Nanobody design against an F420-dependent enzyme

The target is an F420-dependent enzyme from Streptomycetaceae. Its site combines a helical surface rich in charged residues with an adjoining loop containing arginines and prolines.

Target sequence: MRLPGRVDRPAFRVNRLPGPPATAPAPPAAYASPMADVRNPTPEYLAFWRERHVCTLTTLRPDGTPHVVPVGVTYDPEAGVARVITGKGTRKVANILAAGPEGARVAVCQMHKARWATLEGRAAIRTEPEAVADAVSRYAERYERTPRPNPERIVIEIALDRALGNA

Starting nanobody: QVQLQESGGGLVQAGGSLRLSCAASGRTAGIYGMGWYRQAPGKERELVATIGVSGTTKYADSVRGRFTIARDNAKNTVYLQMNSLNPEDTAVYYCNAKRAGYGTRATEDYWGQGTQVTVSS

Backbone model:
């Protein structure tokens, strides 16, 4: 296994080689950026997530096709999560529930001109009133508005394991 | 409605310290930021420090490095530690809470009654 190397550091590297004749050991953290520690982002990366940007959320339908819709996102590095507030009767929620108890693999992405950032992890649904109220307050801080009342509101809580981007 | 109760003001000699507290009560859901503003005689009210539910802080340049804002989210209480006070810090200090209005873009601002801080030379 050759190590890691031949690739540069400021860019995401997909130095993949076809693999099998060589056994595929634990892939190294070649795809882990310096932002892979979702609990300790750089100040610039975190600041980008504090700016008001509409994000996308990608989930997978049961047939494996992607579902991508605009959402608001709040990033909480102290807890290692991202949160999306939404109504429980939406396709994004159905896709997450269909993934079962291990959680759905999801990504949230934002961009502004040439800057971009993506957070990835496993999503679960939180319905507890306290969790919903906390998520709403975090949304209001970022986006400077409270969402309209919605008794069906829930939180998609994403346990993060990867941060990507050039911010 | 949100009610804000300030405490901790008073008279202190230059170089000294004070700690202000502000507890929010009432309809506190949806408060996304709290902070302190101050108003000296003959001046307009000015921002001193704010803290959001995310922990994001903002300080006026005149207090950066001397004042520290902190929040206890469980108690809806914000604190302002004021160190190295000088006579120019003399003012009435007002607690503020910002709540986003439902179905609107307008921020609702709630204010305490104010607490006097006097720094003598």
């Amino acid at each position: 296994m050759r190590l890691p190397g031949r690739v540069d550091r400021p860019a995401f590297r997909v130095n993949r080689l076809p693999g099998p004749p060589a056994t595929a050991p634990a892939p190294p953290a070649a795809y882990a950026s310096p932002m892979a520690d979702v609990r300790n982002p750089t100040p610039e990366y975190l600041a980008f997530w504090r700016e008001r940007h509409v994000c996308t959320l990608t989930t997978l339908r049961p047939d494996g096709t992607p579902h991508v819709v605009p959402v608001g996102v709040t990033y909480d590095p102290e807890a290692g999560v991202a949160r999306v507030i939404t109504g429980k009767g939406t396709r994004k929620v159905a896709n997450i529930l269909a993934a079962g108890p291990e959680g759905a693999r999801v990504a949230v992405c934002q961009m502004h001109k040439a800057r971009w950032a993506t957070l990835e992890g496993r999503a679960a649904i939180r319905t507890e009133p306290e969790a919903v109220a906390d998520a709403v307050s975090r949304y209001a801080e970022r986006y400077e508005r409270t969402p309209r009342p919605n008794p069906e509101r829930i939180v998609i809580e994403i346990a993060l394991d990867r941060a990507l981007g050039n911010a | 409605q949100v009610q804000l109760q300030e405490s901790g003001g008073g008279l202190v000699q230059a170089g000294g310290s004070l700690r202000l507290s502000c507890a929010a009560s009432g309809r506190t859901a949806g408060i996304y930021g709290m902070g302190w503003y101050r108003q000296a005689p003959g001046k307009e009210r000015e921002l001193v420090a704010t803290i959001g539910v995310s922990g994001t802080t903002k300080y006026a340049d005149s207090v950066r490095g001397r004042f520290t804002i902190a929040r206890d989210n469980a108690k809806n209480t914000v604190y302002l530690q004021m160190n190295s006070l000088n006579p120019e810090d003399t003012a009435v200090y007002y607690c503020n809470a910002k709540r986003a209005g439902y179905g609107t873009r307008a921020t609702e601002d709630y204010w305490g009654q104010g607490t006097q801080v006097t720094v003598s030379s």

Every structure and binding outcome here is computed, and none has been measured. Residues are numbered sequentially along each chain, without an antibody numbering scheme, and all substitutions are in the binder.

At the start, all three binding loops engage the target. Tyr32 in CDR1 rests against target Ala140 and Glu141. In CDR2, Val53 and Ser54 hydrogen-bond to target Glu141, and Thr56 to target Arg50. In CDR3, Ala100 and Tyr102 lie along the target loop around Thr146.

What does p.Thr28Ile + p.Thr56Ile do to the starting design?

Prediction: It ranks better and becomes the current lead. Binder position 56 trades its hydrogen bond to target Arg50 for packing, plausibly against the arginine's hydrocarbon stem. In CDR1, Ile28 grazes target Ser137, while the backbones of binder Gly30 and Ile31 gain hydrogen bonds to that serine. Neither substitution can be credited alone.

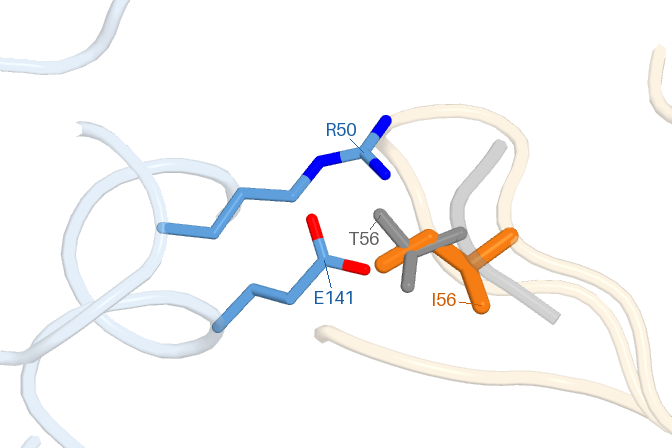
Position 56 in p.Thr56Ile, with the old side chain gray, the new one orange, and target Arg50 and Glu141 blue. The close-ups each come from a single predicted structure, whose polar contacts are dashed; the description keeps to bonds found in a majority of the models.

How does p.Arg27Tyr in CDR1 fare?

Prediction: This variant ranks better and is carried forward. Neither side chain holds a steady contact with the target. Elsewhere, binder Arg105 loses a like-charge approach to target Arg52, but binder Ala100 and Gly103 also lose contacts with the target loop, so the contacts offer no clear explanation.

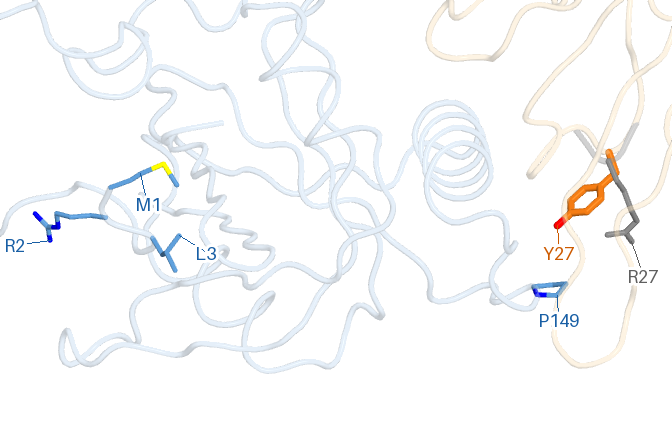
The p.Arg27Tyr substitution with target Met1, Arg2, Leu3 and Pro149.

What follows from p.Gly33Arg + p.Glu108Tyr, in CDR1 and CDR3?

Prediction: The pair is predicted to strengthen binding, and both join the current lead. Binder Arg33 sits at the edge of target Glu141, while position 108 has no lasting contact before or after. Binder Val53 and Gly103 gain backbone hydrogen bonds to target Glu141 and Thr146 respectively, and binder Tyr102 adds packing against target Pro147. A positive charge near the glutamate may help, though this variant cannot separate the substitutions.

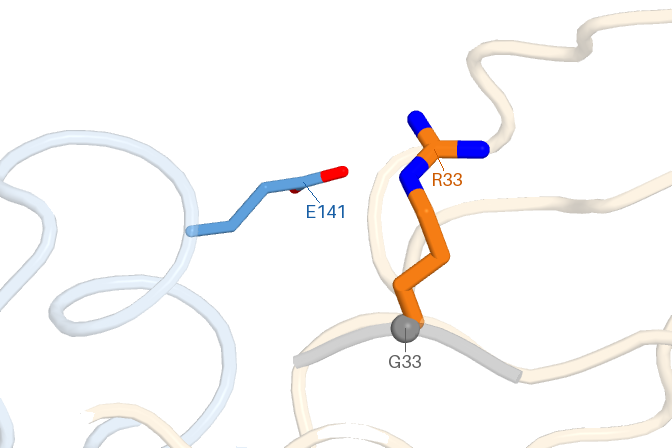
The p.Gly33Arg substitution beside target Glu141.

What happens with p.Arg33Gln?

Prediction: It ranks worse than the current lead. Glutamine is polar but neutral, and it loses the light contact with target Glu141. Binder Ile28 also loses a backbone hydrogen bond to target Ser137, and binder Ala29 leaves target Val136. Arginine's charge or reach may help seat CDR1.

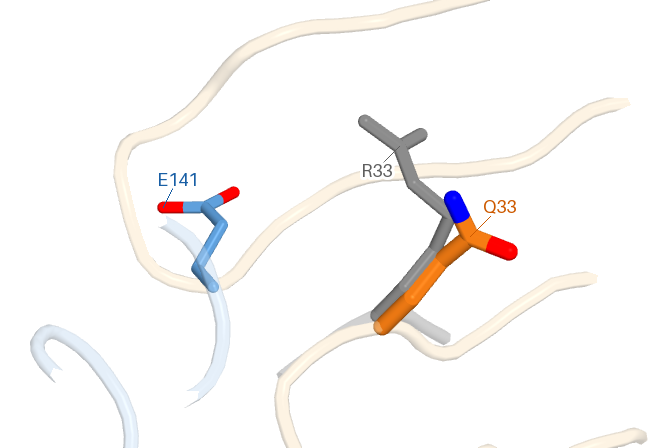
The p.Arg33Gln substitution beside target Glu141.

How does p.Ala29Leu + p.Ile56Val compare?

Prediction: It ranks far worse and is set aside. In the current lead, binder Ala29 fits against target Ala133 and Val136, and binder Ile56 against target Arg50. Leucine might crowd the helix and valine might reach less well, but the variant cannot be placed reliably on the target, so its contacts are unknown.

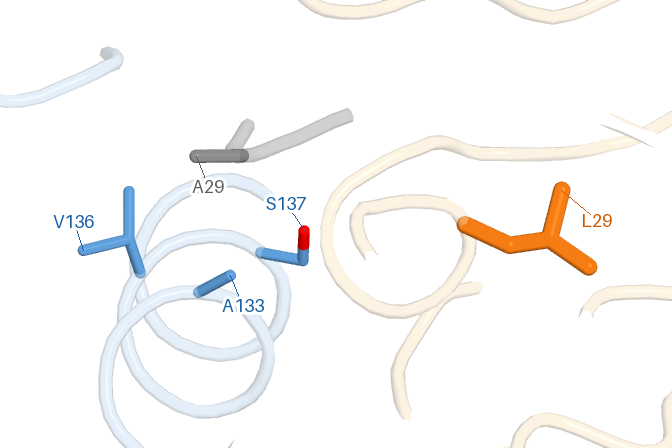
The p.Ala29Leu substitution laid onto the earlier design's pose, with target Ala133, Val136 and Ser137.

What is the effect of p.Ile31Phe + p.Arg99Ser, in CDR1 and CDR3?

Prediction: Binding is predicted to weaken greatly. The backbone hydrogen bond from binder position 31 to target Ser137 gives way to a glancing contact, and binder Ile28 and Ala29 lose their hold on the helix. The short Ser99 lacks the arginine's faint contact with target Thr146. The aromatic ring may disturb CDR1, although either change could be responsible.

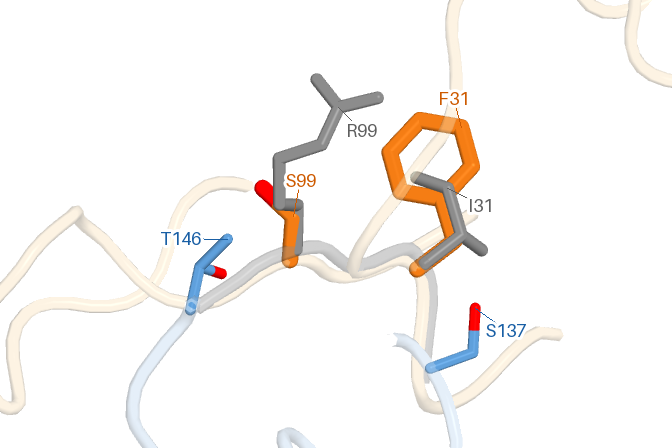
The p.Ile31Phe + p.Arg99Ser substitutions with target Ser137 and Thr146.

What does adding a methyl group through p.Gly30Ala do?

Prediction: The variant ranks far worse. Binder Gly30 hydrogen-bonds through its backbone to target Ser137, whereas Ala30 lies against target Thr146. Binder Ile28, Ala29 and Val53 also lose helix contacts. This suggests that CDR1 needs glycine's small size or backbone freedom here.

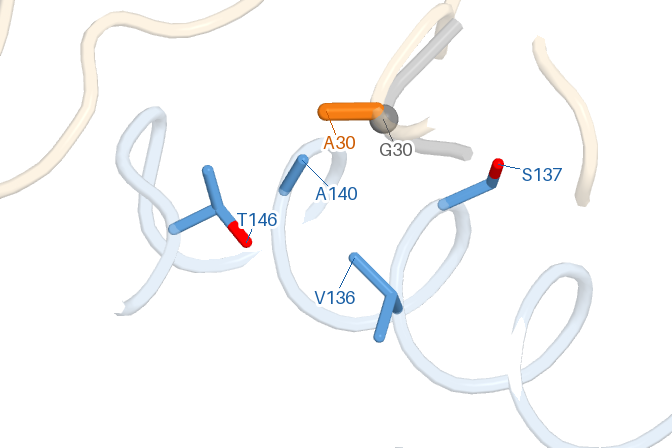
The p.Gly30Ala substitution with target Val136, Ser137, Ala140 and Thr146.

Where does p.Gly101Val + p.Thr104Ser, both in CDR3, rank?

Prediction: It ranks worse. Binder positions 101 and 103 lose their backbone pairing with target Thr146, while Ser104 skims target Glu144 and Arg145 much as threonine does. Branched valine may restrict the loop's shape, but it is not tested alone.

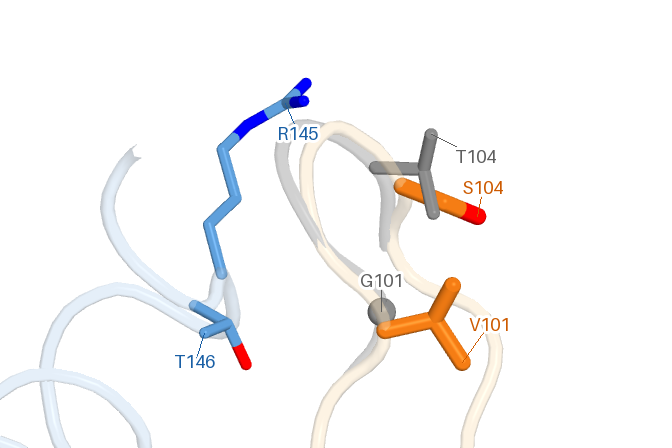
The p.Gly101Val + p.Thr104Ser substitutions with target Arg145 and Thr146.

What about p.Gly30Thr + p.Ile31Tyr in CDR1?

Prediction: This pair ranks far worse. The nanobody adopts a different pose, and both positions give up their backbone hydrogen bonds to target Ser137. Binder Thr30 meets target Pro149. Binder Tyr31 lies against target Ala133, Val136 and Thr146, and hydrogen-bonds to target Arg153 and the backbone of Pro147 and Arg148. These new contacts apparently do not make up for the original arrangement.

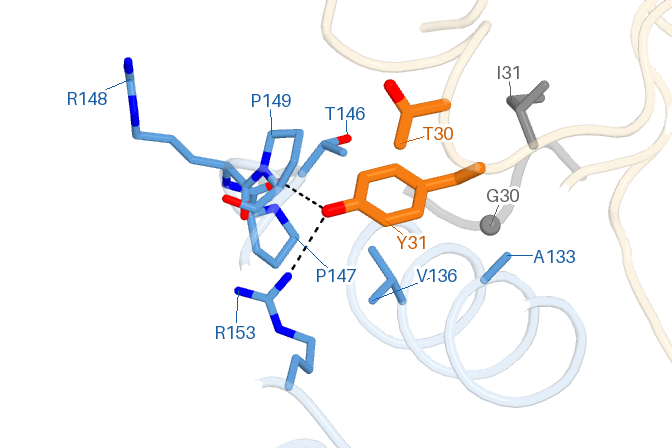
The p.Gly30Thr + p.Ile31Tyr substitutions, with the old binder laid onto the new pose, and target Ala133, Val136, Thr146, Pro147, Arg148, Pro149 and Arg153.

How does p.Val53Tyr + p.Thr104Arg, in CDR2 and CDR3, affect the design?

Prediction: It is predicted to weaken binding. Binder Tyr53 reaches target Asp134 with a hydrogen bond but lacks valine's packing against target Glu141. Binder Arg104 loses threonine's light contact with the target loop. Binder Ile28 and Ala29 lose their helix contacts too, which may outweigh the new bond.

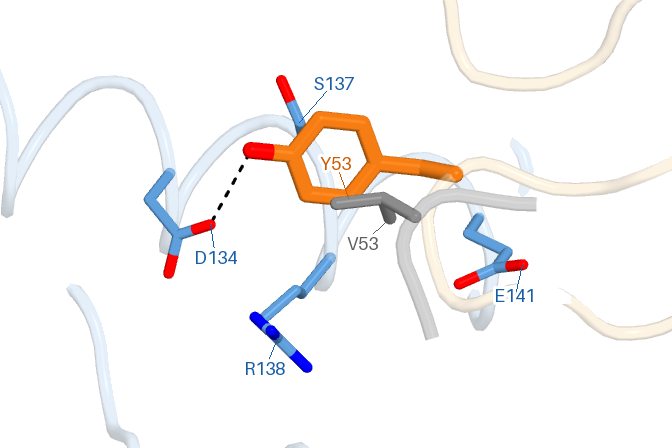
The p.Val53Tyr substitution with target Asp134, Ser137, Arg138 and Glu141.

What comes of p.Arg33Tyr + p.Ile56Gln?

Prediction: The result ranks far worse. Binder Tyr33 contacts target Glu141 more fully than arginine does, and binder Gln56 still leans on target Arg50. However, the pose shifts, and binder Ile28 and Ala29 lose their helix contacts. Packing may be a poor replacement for charge at position 33, though Gln56 could contribute.

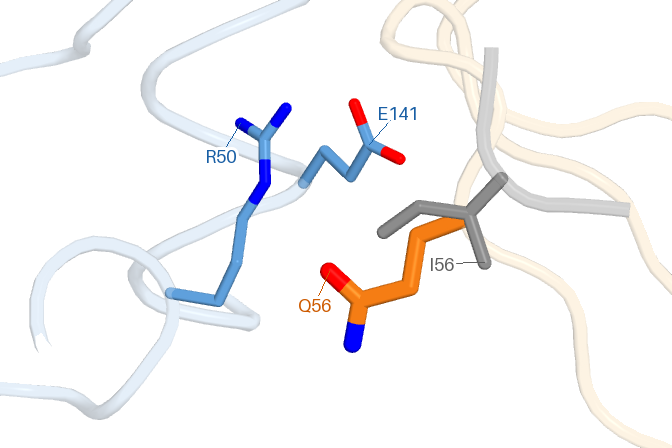
The p.Ile56Gln substitution with target Arg50 and Glu141.

How do the glycine replacements p.Gly52Phe + p.Gly103Ala fare?

Prediction: Together they rank worse. In CDR2, Phe52 turns a marginal contact with target Glu141 into packing. In CDR3, Ala103 loses glycine's backbone pairing with target Thr146 and only brushes target Arg145 and Arg148. The lost pairing is a plausible cost, but the two effects cannot be separated.

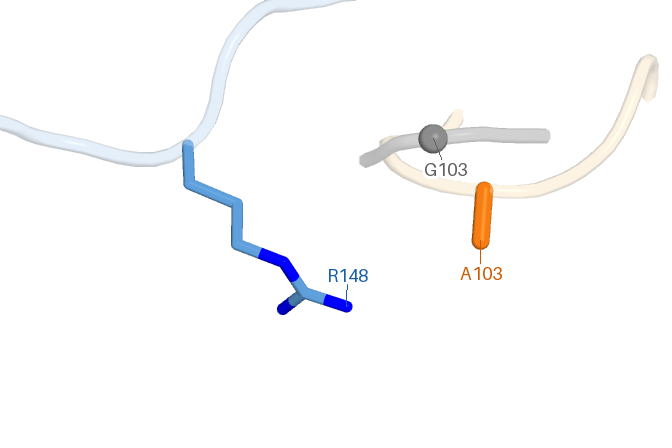
The p.Gly103Ala substitution beside target Arg148.

What does p.Val53Gln do?

Prediction: It ranks about the same, and the current lead keeps valine. Binder Gln53 retains packing against target Ser137 and Arg138 and the backbone hydrogen bond to target Glu141. It gains a hydrogen bond to target Asp134 and loses packing against Glu141, seemingly an even trade.

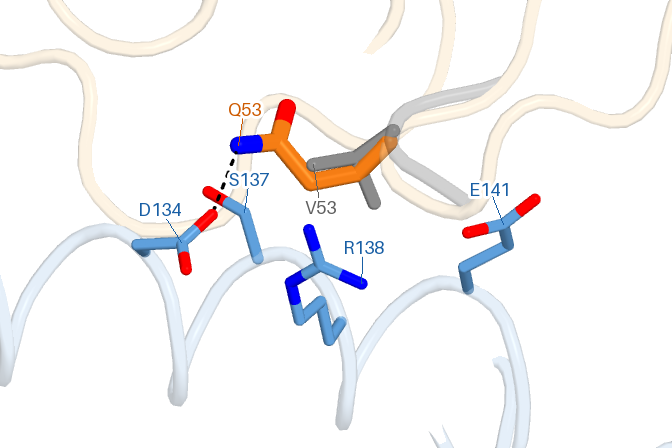
The p.Val53Gln substitution with target Asp134, Ser137, Arg138 and Glu141.

Where does p.Arg33Ala leave the design?

Prediction: A large weakening of binding is predicted. Binder Ala33 no longer reaches target Glu141. Backbone hydrogen bonds also disappear between binder Ile28 and target Ser137, and from binder Gly101 and Gly103 to target Thr146. This isolated change suggests that Arg33 supports both CDR1 and CDR3 despite its slight direct contact.

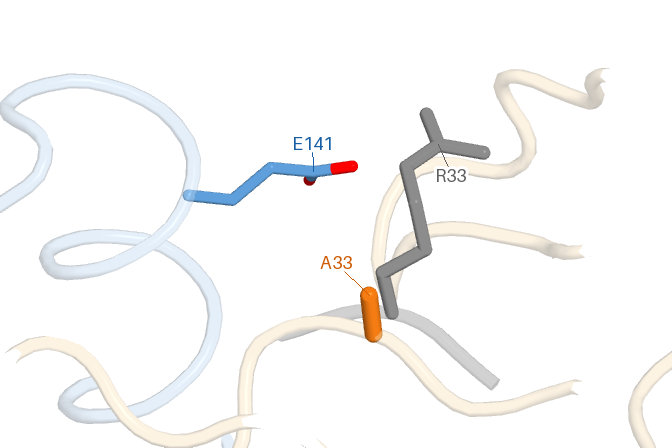
The p.Arg33Ala substitution beside target Glu141.

How does p.Arg33Gly + p.Arg105Asp compare with the current lead?

Prediction: It ranks far worse. Binder position 33 again loses touch with target Glu141. In CDR3, Arg105 forms a salt bridge with target Glu144 and rests against target Arg145, despite the positive charges of that residue and target Arg52. Asp105 keeps only a faint contact with Glu144, now of like charge. Removing Arg33 is costly by itself, so the aspartate's share is uncertain.

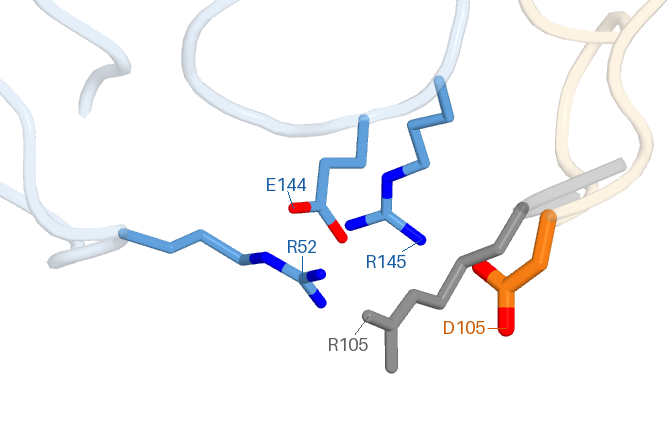
The p.Arg105Asp substitution with target Arg52, Glu144 and Arg145.

What is the outcome of p.Tyr32Leu + p.Gly103Ala?

Prediction: This variant is predicted to weaken binding sharply. Binder Leu32 meets target Ser137 instead of Ala140 and Glu141, and binder Ala103 again lacks the pairing with target Thr146, merely grazing target Pro149. The pose shifts, with new contacts forming as binder Ile28 and Ala29 lose their earlier ones. Tyrosine's broad ring may hold CDR1 in register, though this pair does not isolate it.

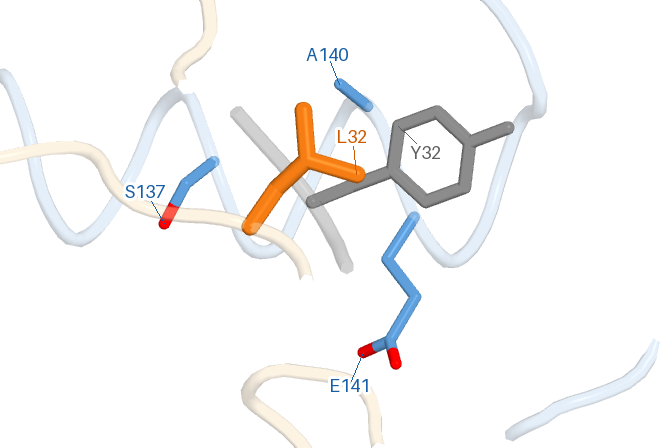
The p.Tyr32Leu substitution with target Ser137, Ala140 and Glu141.

What happens with p.Tyr27Arg + p.Arg33Val?

Prediction: It ranks far worse. Binder position 27 loses the slight contact that tyrosine makes with target Pro149 in the current lead. The nanobody takes a different pose, with Val33 against the target's Pro101 and Glu102 instead of Glu141. Earlier single substitutions favor both Tyr27 and Arg33, so both losses may matter.

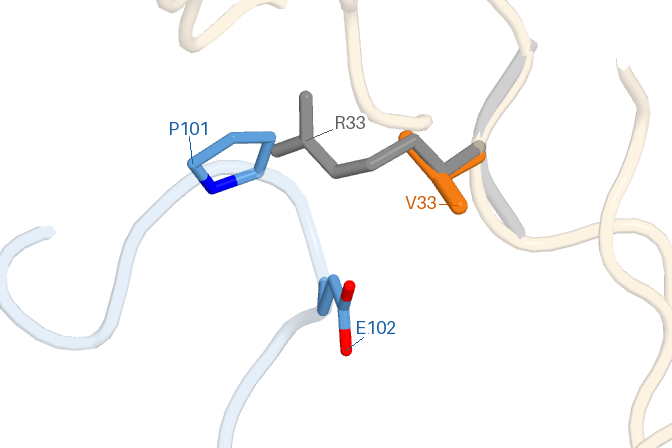
The p.Arg33Val substitution, with the old binder laid onto the new pose, and target Pro101 and Glu102.

The best design overall carries p.Arg27Tyr + p.Thr28Ile + p.Gly33Arg + p.Thr56Ile + p.Glu108Tyr. It ranks far better than the start, and its interface is predicted with confidence.

Final nanobody: QVQLQESGGGLVQAGGSLRLSCAASGYIAGIYRMGWYRQAPGKERELVATIGVSGITKYADSVRGRFTIARDNAKNTVYLQMNSLNPEDTAVYYCNAKRAGYGTRATYDYWGQGTQVTVSS

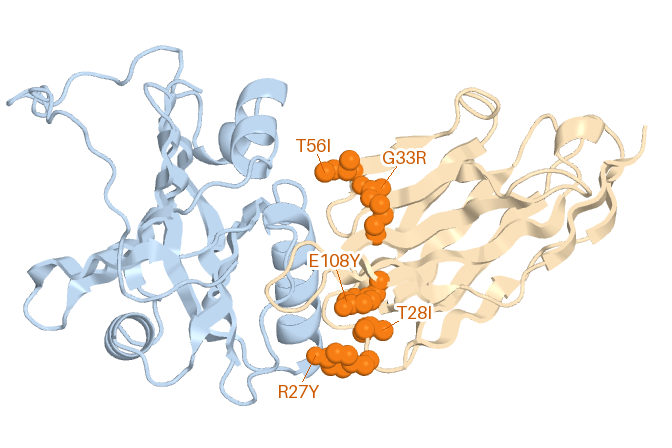
The whole final complex, with the target pale blue, the binder pale orange and side chains that differ from the start as orange spheres.

The predictions favor a binder whose CDR1 lies close along the target helix. The backbones of binder Ile28, Gly30 and Ile31 bond to target Ser137, a small Ala29 fits against target Ala133 and Val136, and an aromatic Tyr32 covers target Ala140 and Glu141. Single substitutions support glycine at 30, arginine at 33 and tyrosine over arginine at 27, although the last two make little direct contact.

In CDR2, the predictions accept valine or glutamine at 53, alongside a polar Ser54 bonding to target Glu141 and a hydrophobic Ile56 against target Arg50. In CDR3, they favor keeping Ala100, Gly101 and Gly103 for backbone bonds to target Thr146, the ring of Tyr102 along target Thr146 to Pro149, and a positive Arg105 beside target Glu144, though none of these CDR3 positions is tested alone. They argue against replacing binder Arg33, enlarging the small residues at 29, 30, 101 and 103, or gaining side-chain contacts at the expense of the backbone bonds to target Ser137 and Thr146.